# Side-chain changes in a minibinder against a MobA-like domain

The target is the MobA-like NTP transferase domain-containing protein from Desulfurobacteriaceae.

Target sequence: MRVIFEPFKEFSPIFGIYTGMRASRFDRILFVPGDLPLLKGEFISEFSREIPPAVLVEGERLHSLLFLISKFSLPIVEEFLKSGGHKLRELHQRLSSRLVPFEKFRYLDYRAVSLLNVNRKEDYIEAVCR

Starting binder: MKVLEKYLRFPSGRKVRVFLFEDEKGNKYLLNLFIEEPDGVPIILVPTEPIDVDNFDIVDKNE

Backbone model:
């Protein structure tokens, strides 16, 4: 068992990305945000087949926590954090993430139910692990 | 200020690997949650804002 120490003073979603990439046993990792409880498995399965790094966009909206990345990109995430980076849009610029439009997958989810946010106070995490 | 590897145990008995952020006051927040995926691409859930873990059953791997 490893305890991973981070020299950061405040919470950031990028710490979850970094620690997840370091701890994963697999080269490819799909990150999903914690507020999309209606995420369809068919959509996720097809999106997971994209060439990393790839991030989902919906029109002009960047879904910055819905993305596929390779562990080969770990040095870029590390350097971004060391330089004081904290904005997810800037991280994707540093990664040169390919913008993948949700329209590519709309045949699986034409009403875009997968992208509907809900109130996180209702413990989406418990629902996912039911 | 620490990052801790733990497991979130659900009432069903399922345990899910998580990392926690612990601030200087000892408050713990969820950094991520590892969801197993059958086709070999792991899914890692990342909260969009801090989620306090006080009401979750946090255990070590062998509990």
């Amino acid at each position: 068992m490893r305890v991973i120490f981070e020299p950061f003073k405040e919470f950031s979603p990028i710490f979850g990305i970094y620690t997840g990439m370091r701890a994963s046993r697999f080269d490819r990792i799909l990150f999903v945000p914690g507020d999309l409880p209606l995420l369809k498995g068919e959509f996720i399965s097809e999106f997971s087949r994209e060439i990393p790094p790839a991030v989902l966009v919906e029109g002009e909206r960047l879904h910055s926590l819905l993305f596929l990345i390779s562990k080969f990109s770990l040095p870029i995430v590390e350097e971004f954090l060391k330089s004081g980076g904290h904005k997810l849009r800037e991280l994707h610029q540093r990664l040169s993430s390919r913008l993948v439009p949700f329209e590519k997958f709309r045949y699986l989810d034409y009403r875009a139910v997968s992208l509907l946010n809900v109130n996180r106070k209702e413990d989406y995490i418990e629902a996912v692990c039911r | 200020m620490k990052v801790l590897e733990k497991y979130l145990r659900f009432p069903s008995g399922r345990k899910v690997r998580v990392f926690l952020f612990e601030d200087e006051k000892g408050n713990k927040y969820l950094l991520n949650l590892f969801i197993e995926e059958p086709d070999g691409v792991p899914i890692i859930l990342v909260p969009t804002e801090p989620i306090d873990v006080d009401n979750f059953d946090i255990v070590d791997k062998n509990e």

All structures and binding effects here are predicted by computation, not measured in a lab.

## The binder's second and fourth strands

The first mutant combines Phe10Leu and Phe21Arg, and predicted binding is about the same as for the parent sequence (the best design so far), which stays in place. In the binder's first strand, Leu10 touches target Cys129 just as phenylalanine does. In the second, Arg21 gives up the ring's contacts with target Glu10 and Phe11 and only grazes target Phe8 and Lys9. Neither ring seems essential.

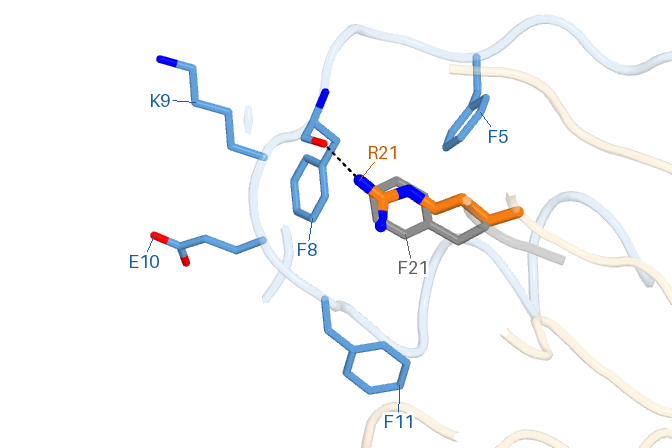
Phe21Arg near target Phe8, Lys9, Glu10 and Phe11, with the old side chain in gray, the new one in orange and target residues in blue. In every panel, a dashed line is a polar contact in that particular model; the discussion ignores those that don't recur across predictions.

With Leu4Tyr, Arg17Val and Val46Phe, predicted binding is much weaker. The binder can no longer be placed reliably, so only the old contacts offer clues. Leu4 hardly meets the target, but Arg17 hydrogen-bonds to the backbone of target Ala23, which a valine side chain cannot do. Val46, in the fourth strand, nestles against target Pro13, Phe31 and Leu65, where a ring may be too bulky.

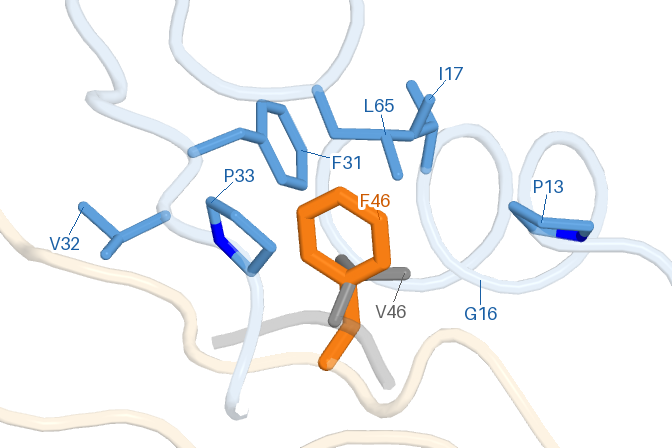
Val46Phe among target Pro13, Phe31, Val32 and Leu65.

Asp39Gln, Val46His and Pro47Tyr also make predicted binding much weaker. Loop position 39 stays clear of the target. His46 keeps the backbone hydrogen bonds to target Val32 and Gly34 and reaches target Ile17 and Phe67, while Tyr47 lies against target Gly34, Lys121 and Ile125. However, the binder's third strand loses contact with target Gly16, Val128 and Cys129. The larger side chains may fit locally at the expense of the rest of the interface.

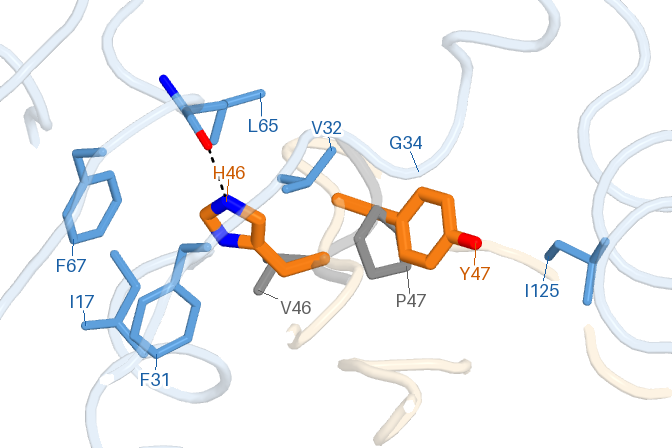
Val46His and Pro47Tyr with target Ile17, Phe31, Gly34, Leu65, Phe67 and Ile125.

Predicted binding is weaker for Gly40Val with Thr48Gln, both in loops. Gln48 touches target Leu65 as threonine does, while Val40 loses glycine's faint contact with target Phe26, and binder Pro42 comes away from target Ile29. The loop leading into the fourth strand may need glycine's flexibility, though this pair cannot establish that.

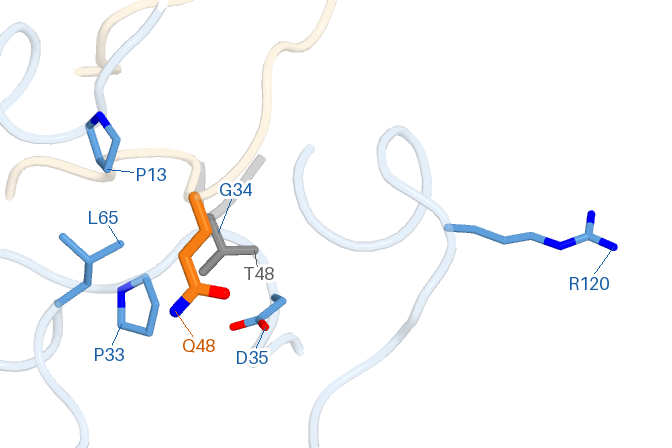
Thr48Gln near target Pro33, Asp35 and Leu65.

Pairing Val46Phe with Thr48Leu gives much weaker predicted binding, again without a dependable model of the complex. In the parent sequence both residues touch target Leu65, so enlarging them could crowd that spot. Every larger replacement for Val46 so far accompanies a large loss, although always alongside other changes.

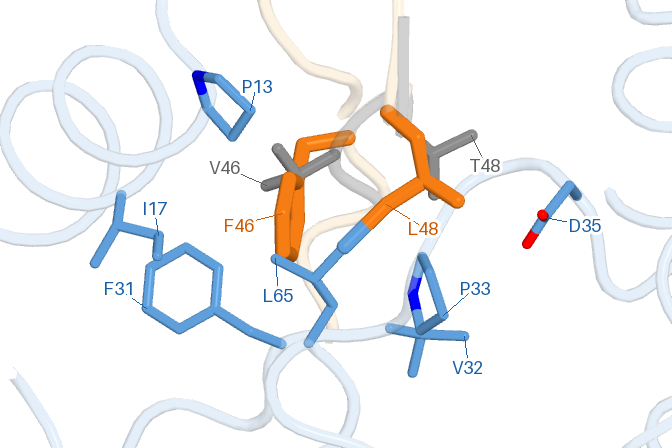
Val46Phe and Thr48Leu around target Pro13, Phe31, Pro33 and Leu65.

Val3Ala with Leu45Lys leaves predicted binding essentially unchanged, and the parent sequence is retained. Ala3 touches target Val3 in place of valine's backbone pairing with target Ile4. Lys45 loses leucine's contacts with target Gly34 and Tyr124, but still meets target Val32 and hydrogen-bonds to the backbone of target Ala127. Lysine's long carbon stem may stand in for leucine while its charged tip finds a polar partner.

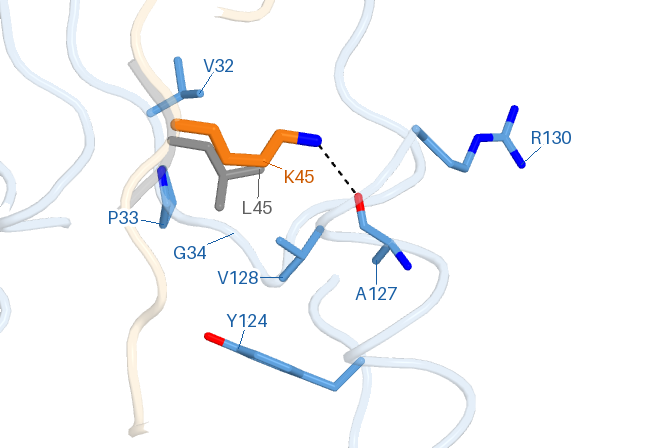
Leu45Lys beside target Val32, Gly34, Tyr124 and Ala127.

## The target helix from Pro13 to Ala23 and the neighboring strand

The mutant carrying Arg17Glu, Leu31Tyr and Ile35Val has much weaker predicted binding. Its position on the target is too uncertain to read new contacts. Glutamate cannot donate arginine's hydrogen bond to target Ala23, tyrosine may crowd the space Leu31 fills beside target Phe11 and Phe15, and valine shortens the side chain that reaches target Val128. Any of these could contribute.

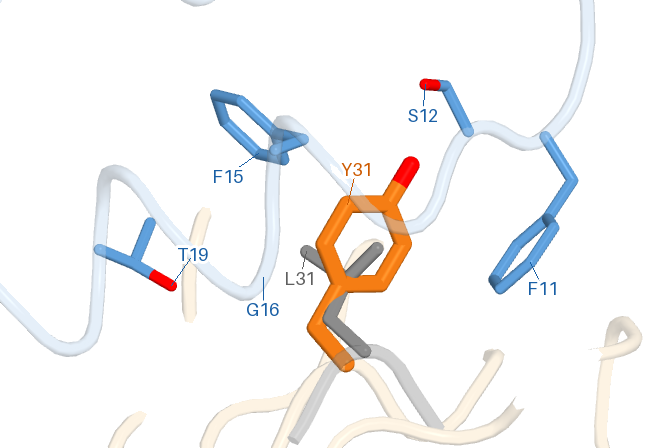
Leu31Tyr next to target Phe11, Phe15, Gly16 and Thr19.

Phe19Tyr and Ile44Met together leave predicted binding much weaker. Met44 preserves isoleucine's contacts with target Gly20, Ile29 and Phe31 and its backbone pairing, and also reaches target Ser24. Tyr19 keeps target Ala23 but loses target Ile4 and Thr19, and binder Arg17 loses its hydrogen bond. The added hydroxyl may sit poorly against the helix, or flexible methionine may support the strand less well than branched isoleucine.

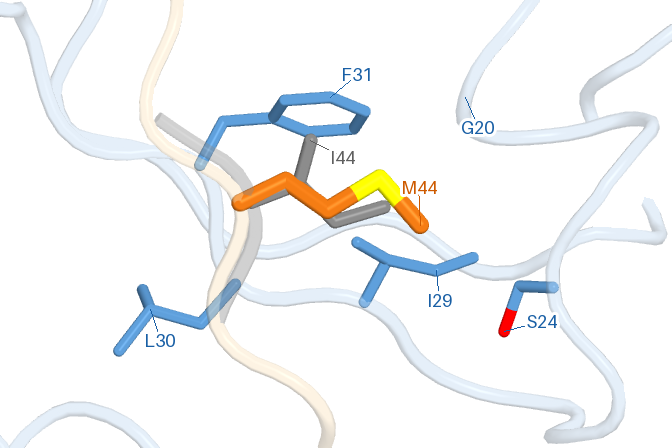
Ile44Met against target Gly20, Ser24, Ile29 and Phe31.

For Asp39Glu plus Val41Ala, predicted binding is weaker. Position 39 still has no lasting partner. Val41, at the start of the fourth strand, brushes target Arg28, Ile29, Leu30, Ser48 and Leu68, whereas alanine settles against target Arg28 alone. Binder Phe19 and Asn32 also lose some contact with the helix. Alanine favors strands less than valine does, which may matter here.

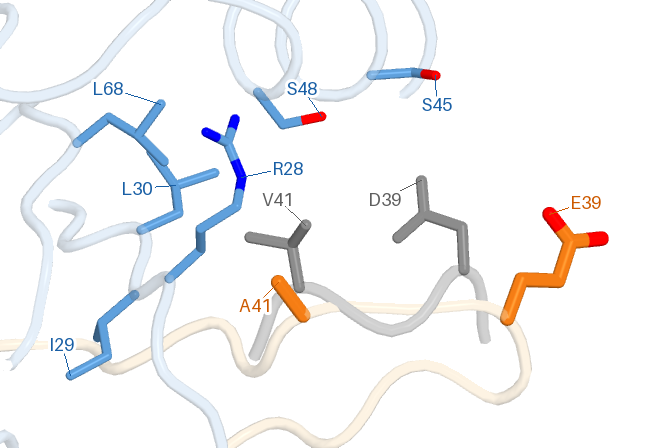
Val41Ala and Asp39Glu, shown with target Arg28, Ile29, Leu30, Ser48 and Leu68.

Combining Phe10Leu, Phe19Tyr and Leu31Ile results in weaker predicted binding. Leu10 holds on to target Cys129, Tyr19 loses target Ile4, and Ile31 trades target Phe11 for Gly16. Binder Phe21 comes away from target Glu10 and Phe11. As in the earlier Tyr19 mutant, the hydrogen bond from binder Arg17 disappears, hinting that tyrosine disturbs this neighbor.

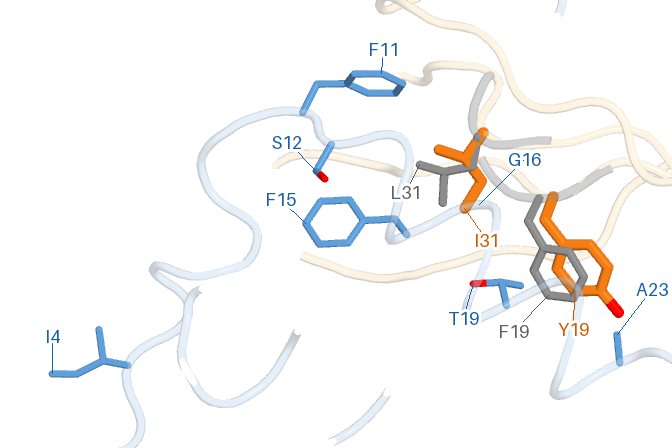
Leu31Ile and Phe19Tyr with target Ile4, Phe11, Phe15, Gly16, Thr19 and Ala23.

## The target loop from Ser24 to Phe26

With Val41Ile and Pro42Asn, predicted binding is stronger, and this mutant becomes the parent sequence. Ile41 rests against target Arg28. Asn42 keeps proline's contacts with target Phe26 and Ile29 and its backbone bond to target Leu30. It adds backbone pairing with target Arg28 and hydrogen bonds to the backbone of target Arg25 and Phe26. Binder Glu37 also gains a salt bridge to target Arg25.

Proline has no backbone NH to donate, so replacing it plausibly extends the pairing between strands, while asparagine's amide secures the adjoining loop. Ile41 may share the credit.

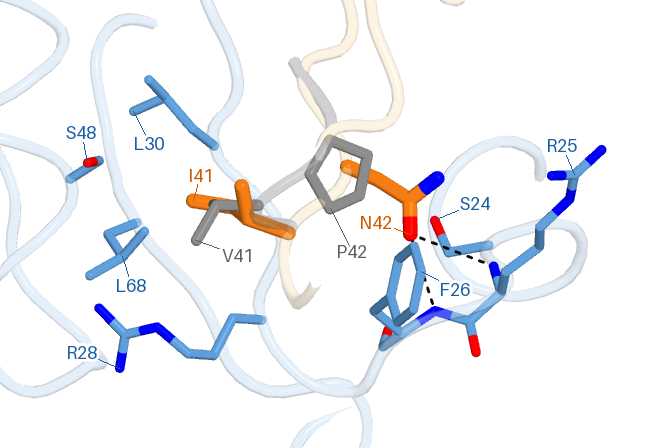
Pro42Asn and Val41Ile beside target Ser24, Arg25, Phe26, Arg28 and Leu30.

## The binder's face toward the target helices

Asn32Ile with Pro38Glu makes predicted binding stronger, and both changes are carried forward. In the third strand, Ile32 gives up asparagine's hydrogen bonds to target Gly16 and Thr19 and touches target Ile125, though later models place it against target Gly16 and Thr19. Position 38 stays off the target, and binder Glu49 gains a salt bridge to target Lys121. A nonpolar, strand-favoring residue may suit position 32 better, or removing the proline may help the fold.

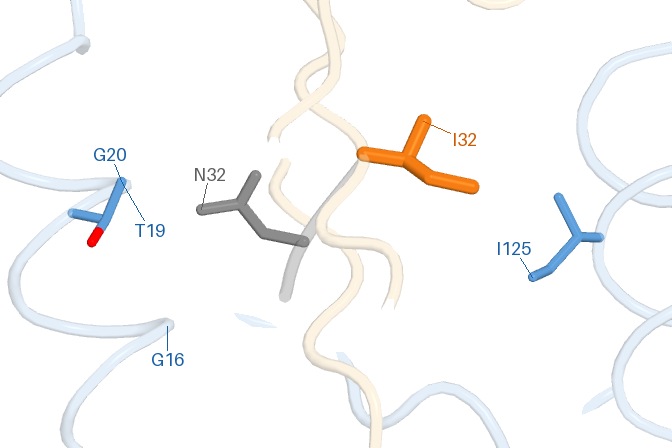
Asn32Ile among target Gly16, Thr19, Gly20 and Ile125.

Adding Lys2Arg, Phe10Leu and Phe21Arg gives stronger predicted binding and a new parent sequence. Position 2 has no persistent contact before or after, and Leu10 keeps target Cys129. Arg21 only skims the stretch from target Lys9 to Phe15, whereas phenylalanine lies against target Phe5, Phe11, Phe15 and Thr19. Binder Pro11 now meets target Glu126 and binder Thr48 meets target Pro33, but the Glu49 salt bridge goes.

These contacts do not readily explain the gain. Phe10Leu and Phe21Arg are neutral as a pair in the starting binder, so the difference may lie in Arg2 or in the changes adopted since.

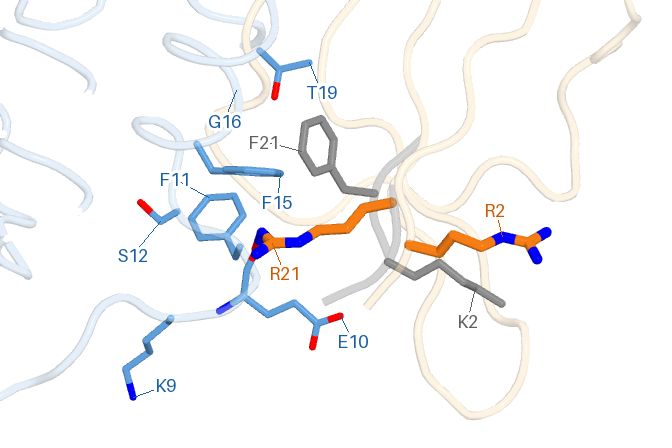
Phe21Arg and Lys2Arg, shown with target Lys9, Glu10, Phe11, Phe15 and Thr19.

## Around target Arg25 and the strand edge

Predicted binding becomes weaker with Phe19Tyr, Ile35Glu and Ile41Val. Tyr19 adds a contact with target Ile4, and Val41 swaps target Ser48 for Ile29. Glu35 leaves target Val128 to touch target Phe26 and form a salt bridge with target Arg25. The whole binder shifts, and its Leu10 and Arg14 lose target Cys129. The new charge pair may not make up for the lost grip on that helix.

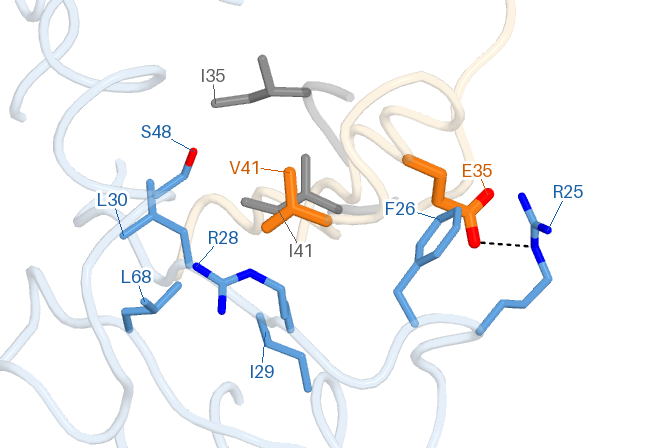
Ile41Val and Ile35Glu near target Arg25, Phe26, Arg28, Ile29 and Ser48.

Arg17Glu with Ile41Leu brings much weaker predicted binding. Arg17 sits near the similarly charged target Arg25, yet glutamate finds no stable partner there and forfeits the hydrogen bond to target Ala23. Leu41 trades target Ser48 for Ile29 and Leu30, and binder Asn42 loses a hydrogen bond to target Arg28. Arginine's backbone contact may outweigh the repulsion, although leucine could also be unsettling the strand.

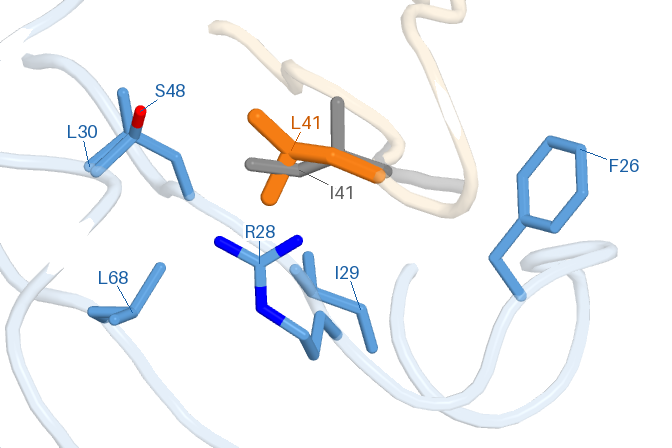
Ile41Leu alongside target Arg28, Ile29, Leu30 and Ser48.

The Ile43Ser and Pro47Trp mutant shows weaker predicted binding. Ser43 still touches target Leu30, but offers less nonpolar surface than isoleucine. Where proline makes only glancing contacts, Trp47 lies against target Gly34 and Ile125 and hydrogen-bonds to the backbone of that glycine. Meanwhile binder Thr48 loses target Pro33 and Asp35. As with tyrosine at position 47, a large ring may displace other contacts as it makes its own.

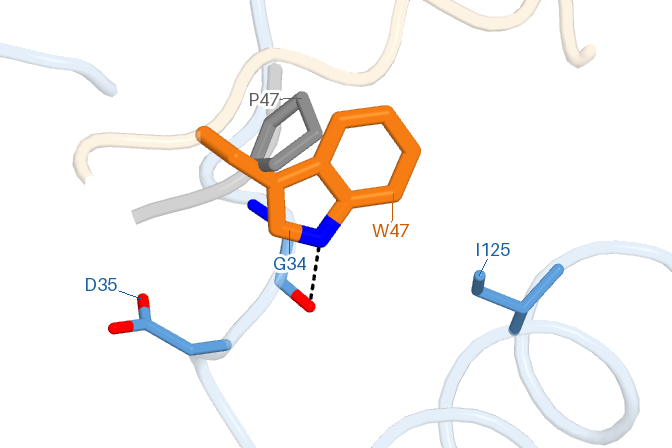
Pro47Trp with target Gly34, Asp35 and Ile125.

Ile32Gln, Phe34Ser and Asn42Gln make predicted binding much weaker. Gln32 keeps target Gly16 but loses target Thr19, and Ser34 drops the ring's contacts with target Ala23 and Ser24. Gln42 retains the strand pairing but not asparagine's side-chain hydrogen bonds to the backbone of target Arg25, Phe26 and Arg28, perhaps because it is too long. Lost nonpolar surface and lost hydrogen bonds could both contribute.

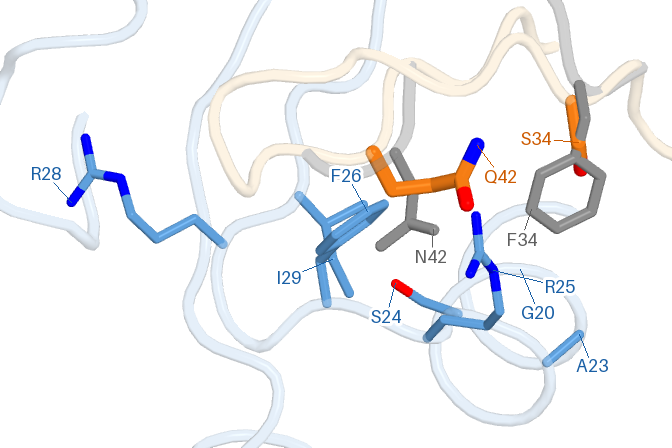
Asn42Gln and Phe34Ser near target Ala23, Ser24, Arg25, Phe26 and Arg28.

## What this target wants from a binder

The best design carries Lys2Arg, Phe10Leu, Phe21Arg, Asn32Ile, Pro38Glu, Val41Ile and Pro42Asn. Its predicted binding is much stronger than the starting binder's, and its interface is modelled with confidence.

Final binder: MRVLEKYLRLPSGRKVRVFLREDEKGNKYLLILFIEEEDGINIILVPTEPIDVDNFDIVDKNE

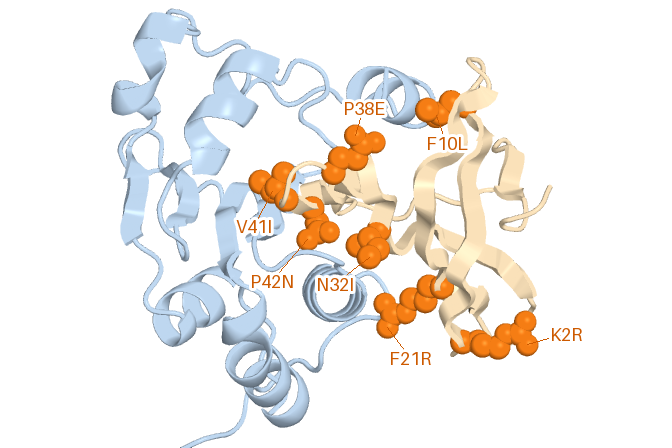
The whole final complex, with the target in pale blue, the binder in pale orange and side chains that differ from the start as orange spheres.

The predictions favor a binder strand that pairs with the target's backbone from Arg28 to Gly34, through binder positions 42, 44 and 46. Asparagine suits position 42, where its short amide reaches the adjoining target loop. Branched, nonpolar side chains suit the rest: isoleucine at 41, 43 and 44, and compact valine at 46.

Against the target helix from Pro13 to Ala23, they favor nonpolar binder residues Phe19, Leu31, Ile32 and Phe34, with Arg17 bonding to the backbone at the helix's end. Binder Glu37 pairs with target Arg25, while binder Leu10, Val16, Leu33 and Ile35 cover the target's Ile125, Val128 and Cys129. Binder positions 3, 10, 21 and 45 appear more tolerant.

The predictions argue against rings at binder positions 46 and 47, tyrosine at 19, replacing Arg17, lengthening Asn42, and polar residues at 34, 35 or 43. Because every mutant combines changes, these preferences are inferences, best supported where a pattern repeats, as at positions 17, 19 and 46.